The target was a YHS domain-containing protein from Kordiimonadaceae, and the binder was a nanobody of 115 residues. All structures and binding effects described here were computed, and none was measured in a laboratory.

Target sequence: MLNSISSTLFKSIATMVAALMLASASYGGDTMVRTTNVSDHKLALKGYDAVAYFNQGAPVAGKSRFRHIHKGVEYRFSTAENRDRFAAKPAKYEPQYGGFCAFGASVGLKLEVDPEAFEIVEGKLYLNNSPEVHAMWLKDPSGRIKAADRKWKNIRTMAAASLSPTPYDE

Starting nanobody: EVQLVESGGGLVQTGDSLRLSCAASGSDISKYTAAWFRQAPGKQRELVARVYPGGSAEYADFAKVRFTISRDTAKQTVYLQMSSLRPEDTAVYYCAVREGYPWYWGQGTQVTVSS

Computed backbone of the complex, before any changes:
Amino acid sequence: MLNSISSTLFKSIATMVAALMLASASYGGDTMVRTTNVSDHKLALKGYDAVAYFNQGAPVAGKSRFRHIHKGVEYRFSTAENRDRFAAKPAKYEPQYGGFCAFGASVGLKLEVDPEAFEIVEGKLYLNNSPEVHAMWLKDPSGRIKAADRKWKNIRTMAAASLSPTPYDE
Amino acid sequence: EVQLVESGGGLVQTGDSLRLSCAASGSDISKYTAAWFRQAPGKQRELVARVYPGGSAEYADFAKVRFTISRDTAKQTVYLQMSSLRPEDTAVYYCAVREGYPWYWGQGTQVTVSS
Repeated sequence: MLNSISSTLFKSIATMVAALMLASASYGGDTMVRTTNVSDHKLALKGYDAVAYFNQGAPVAGKSRFRHIHKGVEYRFSTAENRDRFAAKPAKYEPQYGGFCAFGASVGLKLEVDPEAFEIVEGKLYLNNSPEVHAMWLKDPSGRIKAADRKWKNIRTMAAASLSPTPYDE
Repeated sequence: EVQLVESGGGLVQTGDSLRLSCAASGSDISKYTAAWFRQAPGKQRELVARVYPGGSAEYADFAKVRFTISRDTAKQTVYLQMSSLRPEDTAVYYCAVREGYPWYWGQGTQVTVSS
């Protein structure tokens, strides 16, 4: 009885969040396969400085004069020093799941992110769609990460428009 | 709500050691990432060290050899042990804890290293 109620509640929450994120269609309806979440001109993180999350502890907008191209994707930085740190160790600073929503990835979706909705867990950068989605993600970060790590293997090469949500705790 | 109070700053000479303390109240900080940041005049705030709930730590390159971050869960306190201090280490040092959303920051403690 309690397990059935808890499972139904979790599935309803995931479905409601996924439906809300899909209703914000400007972020999630892409028919193209994208392994990295980029905006116009192949720009990662909406131009936010990937190093600043780690080294400044805050989201900081990058500047076009401090940029680095990594695997065809432009990253911008707030300082030349941060750009050079990224260029030396890109894998240390790249957001997980190609820079798509970590909550979304945990339910098998590729969703847009709010660069201000971030978390660093064990040296890795996770982004979420909104402060509200980030708060939900924080209720079980290890479970969300485990599910997203598993599902990302499959969804990485699929178009966002072809994806349907699945529970993270199965 | 977490409250953080840094202490242990002051004026020291090149080569000295100094231990900063960050007393936390209002929550069990052992479950969350704790960090020390610093900000020198006219400079952007920068990470010094962070320690994860599992006990692993990361250090900025300038801190890797000379500084040690640690946590005493019984006292709800985060420490930064600094050795071989240099004038370049002069800054306000801030403790920070991420207990979900948002970040909590202390008010800072001044460290001044004279030649």

Residues are numbered sequentially along each chain, not by an antibody scheme. The site on the target included helical residues Y53 to Q56, E81, N82, H134 and L138, the strand from F118 to V121, and loop residues G57, A58, T79, E122 and G123.

At the start, the binder's framework residues F37, Q44, R45 and L47 met target N55 to G57. In CDR2, R50 hydrogen-bonded to the backbone of target F54, Y52 lay against target I120 to E122, and S56 hydrogen-bonded to target E122. In CDR3, R98 formed a salt bridge with target E119. Each round edited the template, meaning the best binder so far, and was compared with it.

With E58→D + Y101→G + W103→T in place in round 1, predicted binding rose sharply. The shorter D58 hydrogen-bonded to the backbone of target G123, which E58 had only grazed. The two CDR3 aromatics had made little contact, Y101 near target E116 and H134 and W103 near target G57 and F118, and their replacements made even less. Meanwhile, binder F37 gained contact with target N55, and Q44 with target T79. Removing bulk may have let the framework settle closer, though no single edit could be credited. All three entered the template.

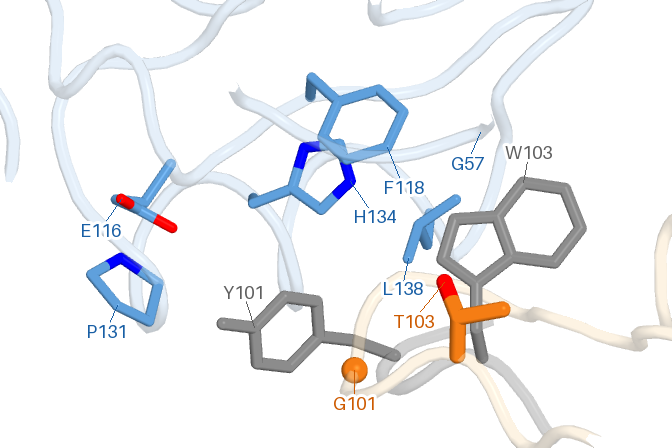
Y101→G + W103→T near target G57, E116, F118 and H134, with old side chains in gray, new ones in orange and target residues in blue. Throughout, dashed lines are the polar contacts of just the one model drawn; the text follows the consensus of the predictions, so the two can differ.

Next to the template, the S56→G variant of round 2 was predicted to bind about equally well. Glycine gave up the serine's hydrogen bond to target E122, and binder R98 lost its packing against target E119. That hydrogen bond therefore appeared dispensable, at least when the replacement was tiny. The template kept S56.

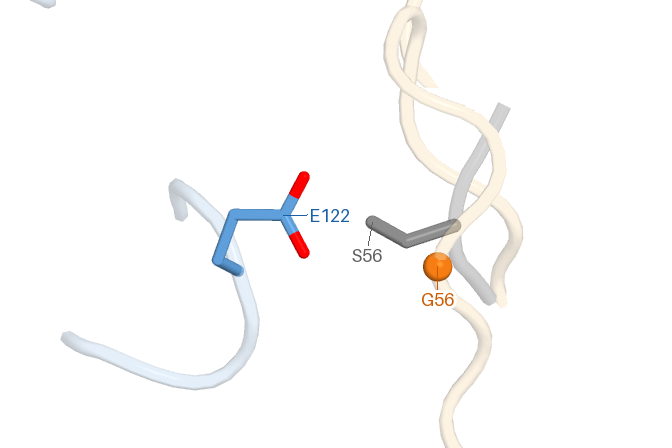
S56→G beside target E122.

In round 3, the E99→L edit seemed to help modelled binding. This CDR3 glutamate had lain at the edge of target E119, while leucine lightly touched both E119 and L138. With so little contact, the likely benefit was the removal of a negative charge beside another, perhaps aided by a nonpolar neighbor for target L138. L99 was carried forward.

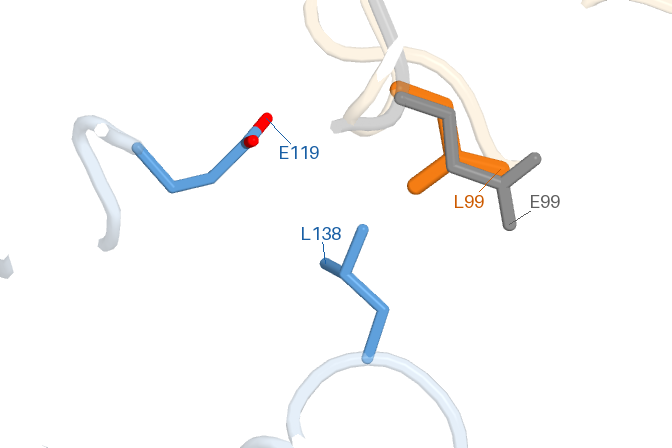
E99→L near target E119 and L138.

Round 4 examined R50→E + Y52→A. Predicted binding was greatly diminished, and the variant could not be placed reliably on the target. In the template, R50 bonded to the backbone of target F54 and leaned on I120, while Y52 covered target I120 to E122 and bonded to the backbone of G123. Glutamate cannot donate arginine's hydrogen bond, and alanine lacks the ring, so either loss could have mattered. The pair was discarded.

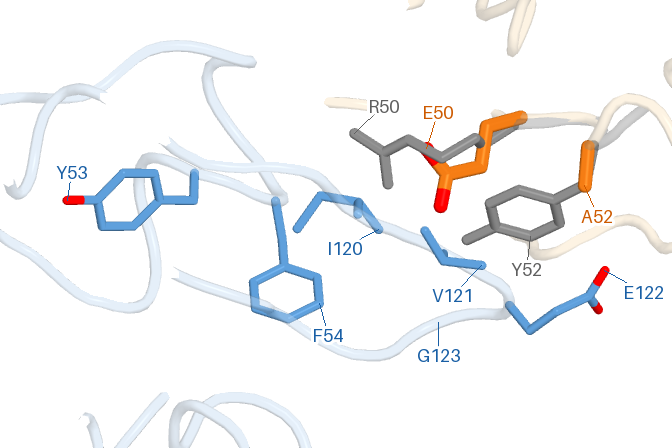
R50→E + Y52→A overlaid on the template's pose, near target F54 and I120 to G123.

In round 5, the model indicated that Y52→M + L99→H greatly weakened the interface. Methionine retained only the contact with target V121, losing the rest of the tyrosine's packing and its bond to G123. H99 merely brushed target L138. The larger loss of contact was at position 52, suggesting that a flexible nonpolar chain was a poor substitute for a flat ring with a hydroxyl, although H99 may have contributed. Neither edit was kept.

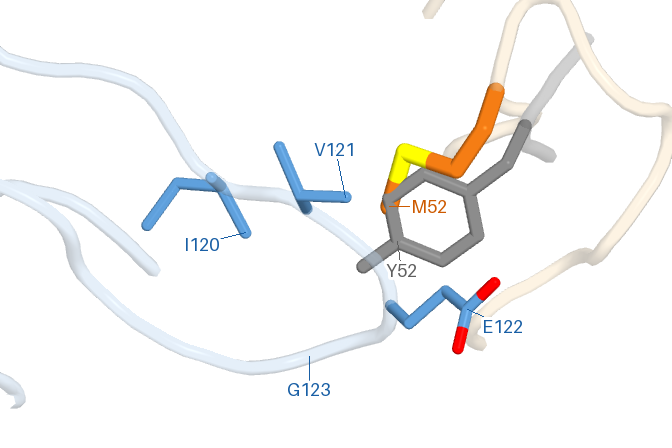
Y52→M against target I120, V121, E122 and G123.

With Y52→R + S56→A + R98→L in place in round 6, predicted binding fell steeply, and no trustworthy pose emerged. The edits removed the tyrosine ring, the serine hydroxyl and the charge that paired with target E119. R98 had also packed on target F118 and bonded to its backbone. Since round 2 had tolerated losing the serine hydroxyl, positions 52 and 98 were the likelier causes. The template stood.

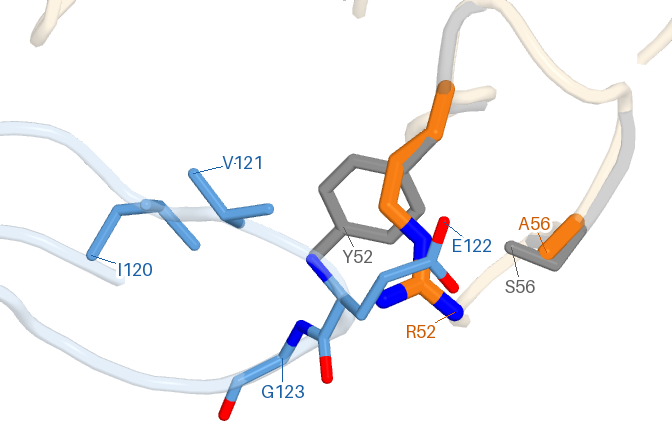
Y52→R + S56→A overlaid on the template's pose, near target I120 to G123.

Compared with the template, the R50→S + D58→L + G100→R variant of round 7 was predicted to bind far worse. Its placement was uncertain, so new contacts could not be read. Serine was probably too short to reach target F54 as R50 had. Leucine replaced an aspartate at the margin of target E122 and G123, and arginine replaced a CDR3 glycine whose backbone bonded to target E119. The effects could not be separated, and all three edits were dropped.

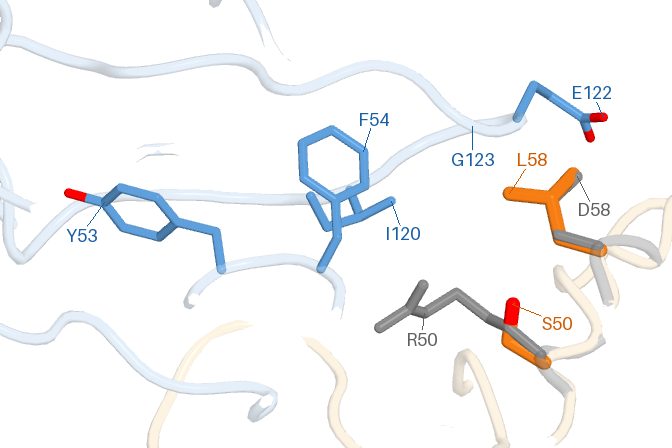
R50→S + D58→L overlaid on the template's pose, near target F54, I120, E122 and G123.

The G100→Y edit of round 8 seemed to hurt modelled binding badly. The backbone hydrogen bond to target E119 disappeared, and the tyrosine found no stable partner. In the framework, binder Q44 also lost its bonds to target T79 and E81. Such distant losses suggested that accommodating the rigid ring had shifted the whole binder. G100 remained.

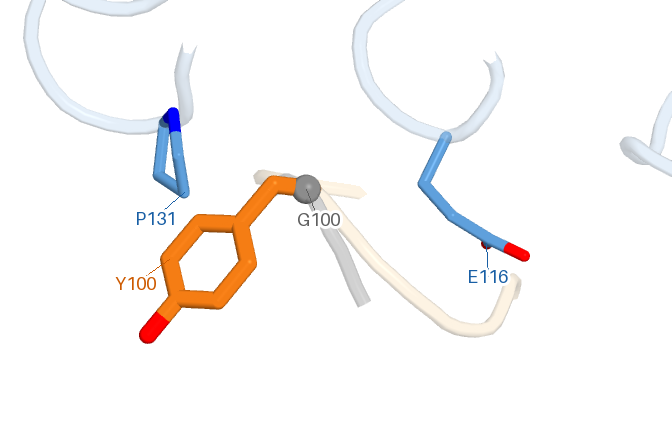
G100→Y near target E116 and P131, with the template overlaid on the variant's pose.

Round 9 examined T103→H. Predicted binding was essentially unaffected. Where threonine had only skimmed target G57, histidine packed against it and hydrogen-bonded to its backbone, but the bond from binder G100 to target E119 was lost. The gain and loss may have offset each other, or both may have been minor. The template kept T103.

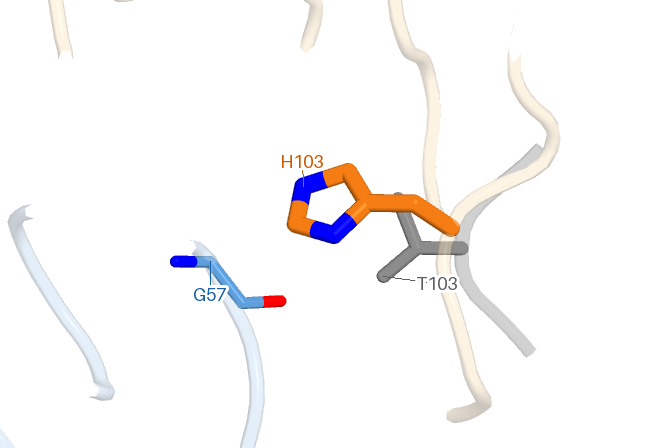
T103→H beside target G57.

In round 10, the model indicated that R50→W + Y52→E + S56→G severely weakened the interface, leaving no dependable pose. S56→G alone had been neutral, which pointed to the other two edits. Tryptophan lacks the flexible reach with which R50 met target F54, and glutamate at 52 would have traded ring packing for a negative charge near target E122. None was retained.

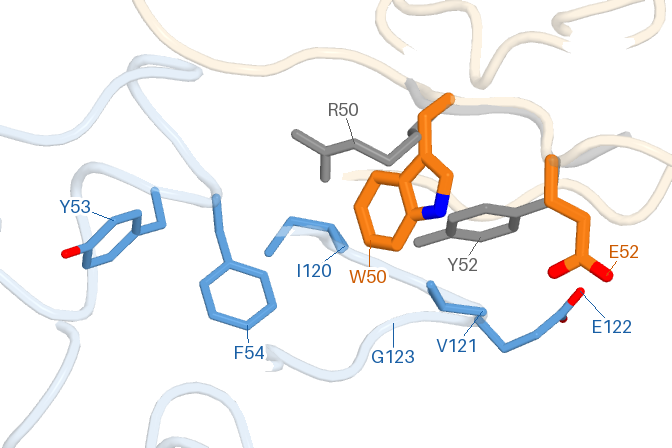
R50→W + Y52→E overlaid on the template's pose, near target F54 and I120 to G123.

With G54→S + P102→R in place in round 11, predicted binding rose. The CDR2 glycine had made no lasting contact, whereas serine offered target E122 another hydrogen bond alongside that of binder S56. In CDR3, neither P102 nor R102 engaged the target steadily. The new bond was the visible gain, but arginine could have acted through loop shape or overall charge. The bond from binder G100 to target E119 vanished, so it was evidently not essential, and binder K64 no longer sat close to the like charge of target K89. Both edits joined the template.

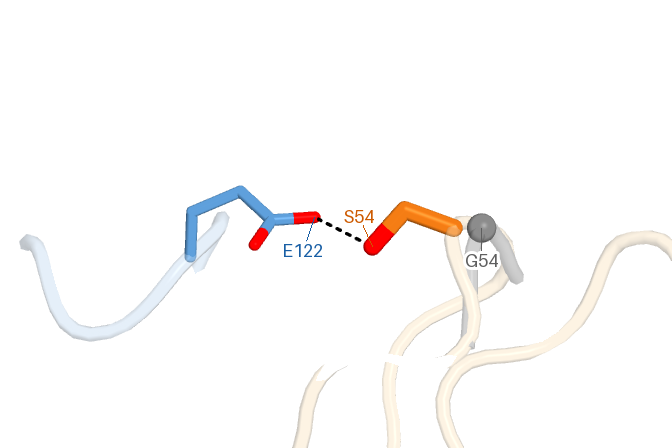
G54→S beside target E122.

Next to this template, the S54→T + G100→R variant of round 12 was expected to bind about as well. Threonine preserved the hydrogen bond to target E122 and added some packing, while R100, like the glycine, only grazed target L138. Position 100 could thus hold a long side chain in this setting, perhaps because arginine can bend aside more easily than the tyrosine of round 8. The template was unchanged.

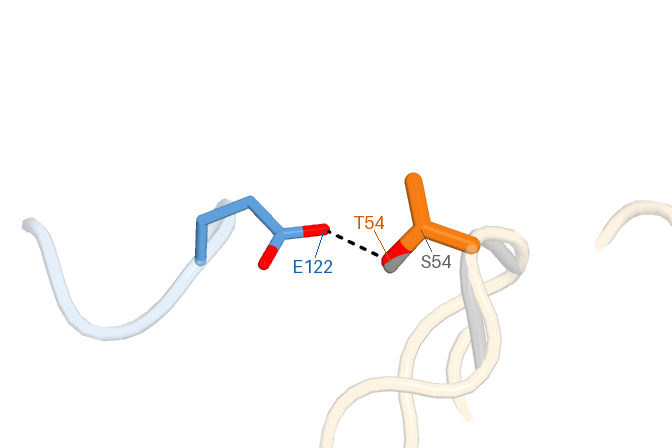
S54→T beside target E122.

In round 13, A57→T + G100→R + G101→P seemed to hurt modelled binding. Position 57 in CDR2 stayed clear of the target. R100 now packed on target E119 and L138, and P101 on L138, where the glycines had made only slight contact. However, binder R50 lost its packing on target I120, and R98 its packing on target E119. As R100 had been tolerated in round 12, one possibility was that proline stiffened CDR3 at the expense of established contacts. The edits were set aside.

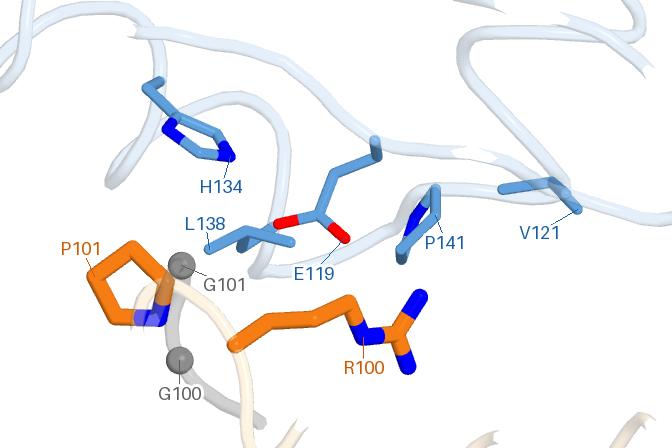
G100→R + G101→P near target E119, V121, H134 and L138.

Round 14 examined S56→N + D58→N. Predicted binding was much diminished. S56 had bonded to target E122 and D58 had lightly touched target G123, but neither asparagine held a steady contact. The missing hydrogen bond was an insufficient explanation, given round 2. Extra bulk at 56 or the lost charge at 58 may have disturbed the fit, and neither edit was adopted.

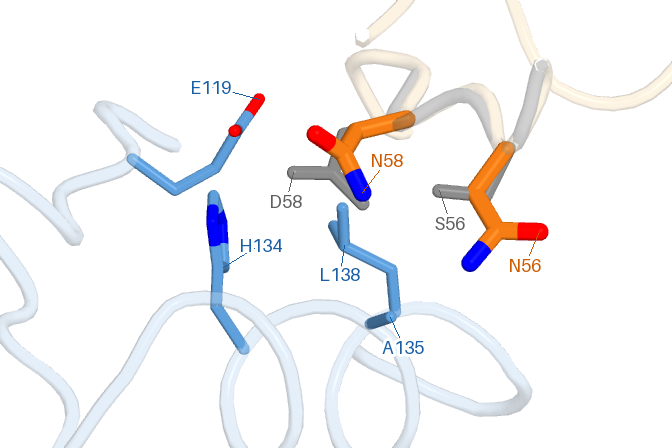
S56→N + D58→N with target E119, H134, A135 and L138, and the template overlaid on the variant's pose.

In round 15, the model indicated that S56→Y greatly weakened the interface. Tyrosine packed against target E122 in place of the serine's hydrogen bond. Glycine had lost the same bond without a predicted penalty, so this single edit suggested that position 56 had little room for a large side chain. S56 stayed.

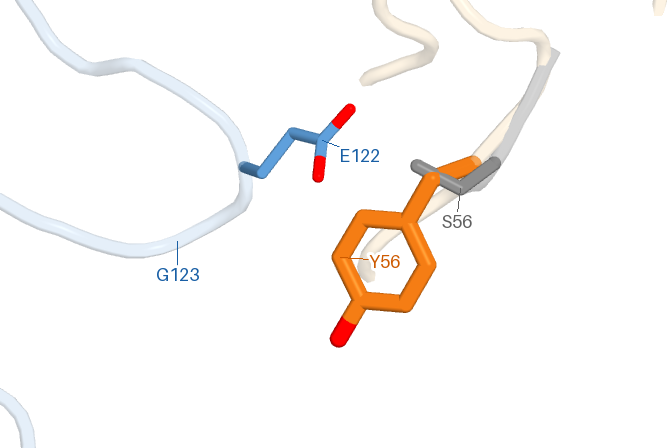
S56→Y near target E122 and G123.

With K31→L + D58→E in place in round 16, predicted binding stayed level. Position 31 in CDR1 had no regular contact with the target as either lysine or leucine. At 58, both acids just reached target G123. With the contacts so little altered, the tie was unsurprising, and the template was retained.

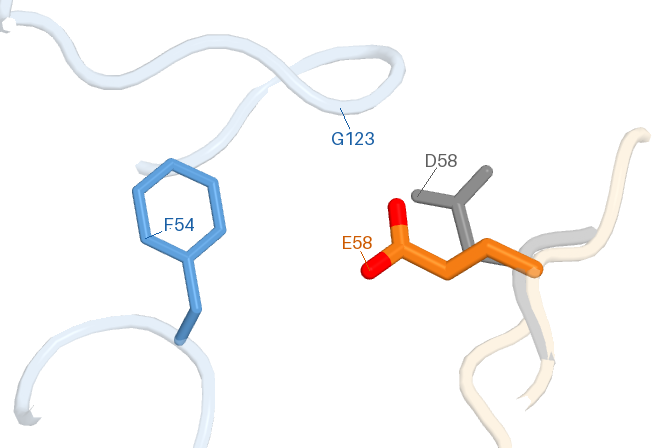
D58→E near target F54 and G123.

Against the template, the D58→E variant of round 17 was predicted to bind about equally well. Either side chain again made only glancing contact with target G123. This reversal of a round 1 edit hinted that the early gain owed more to the two CDR3 edits, although the surrounding sequence had since changed. D58 remained.

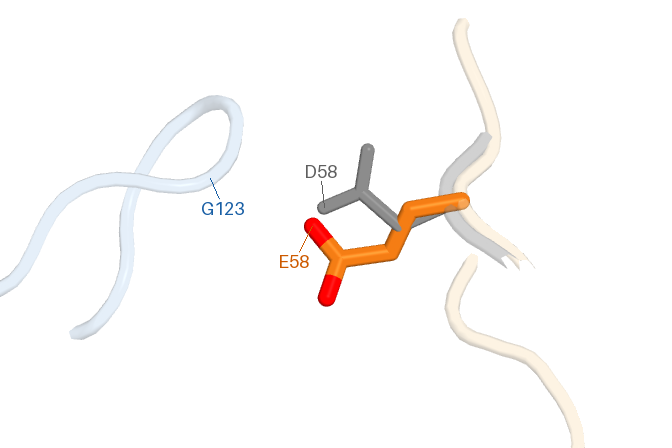
D58→E beside target G123.

The Y52→W + S56→D edits of round 18 seemed to hurt modelled binding severely. Tryptophan packed on target E122 and G123 but lost the tyrosine's contacts with I120 and V121 and its hydrogen bond. Aspartate put a negative charge beside target E122, where serine had donated a bond. The framework contacts shifted too, with binder Q44 releasing target E81 and N82. Poor ring fit and charge repulsion were both plausible causes, and the pair was rejected.

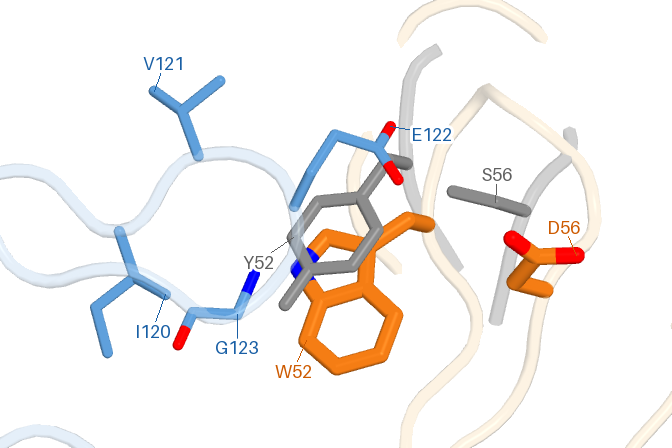
Y52→W + S56→D near target I120, V121, E122 and G123.

The best design overall was the template from round 11, carrying G54→S + E58→D + E99→L + Y101→G + P102→R + W103→T. It was predicted to bind far better than the starting nanobody, with a confidently modelled interface.

Final nanobody: EVQLVESGGGLVQTGDSLRLSCAASGSDISKYTAAWFRQAPGKQRELVARVYPSGSADYADFAKVRFTISRDTAKQTVYLQMSSLRPEDTAVYYCAVRLGGRTYWGQGTQVTVSS

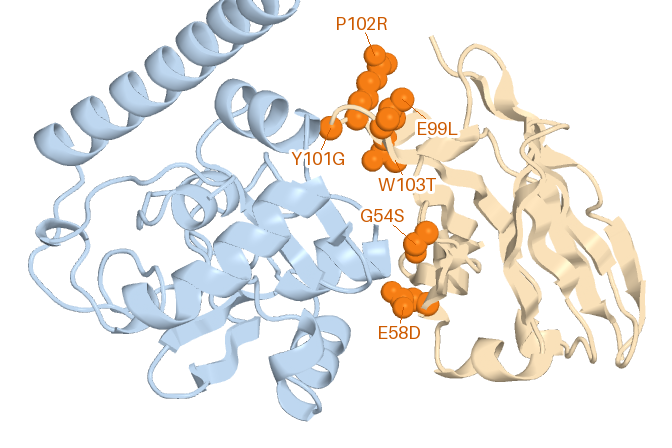
The final complex, with the target in pale blue, the binder in pale orange and side chains that differ from the start as orange spheres.

Taken together, the predictions favored a binder with Y52 lying along target I120 to E122, R50 reaching the backbone of target F54, and R98 pairing with target E119. Every variant that replaced one of these fared far worse, though always with other edits present. The framework supplied the rest of the interface, through F37, R45 and L47 against target N55 to G57, and Q44 against target T79, E81 and N82. Those binder positions were never varied.

Around target E122, the predictions favored small, uncharged side chains: serine or threonine at binder position 54, and serine or glycine at 56. Either acid served at 58. In CDR3, they favored leucine over glutamate at 99 and, as a group, glycine at 101 and threonine at 103 over the original aromatics. They argued against tyrosine at 56 or 100, against acidic side chains close to target E119 or E122, and against adding contacts at the edge of the site at the cost of those at its center.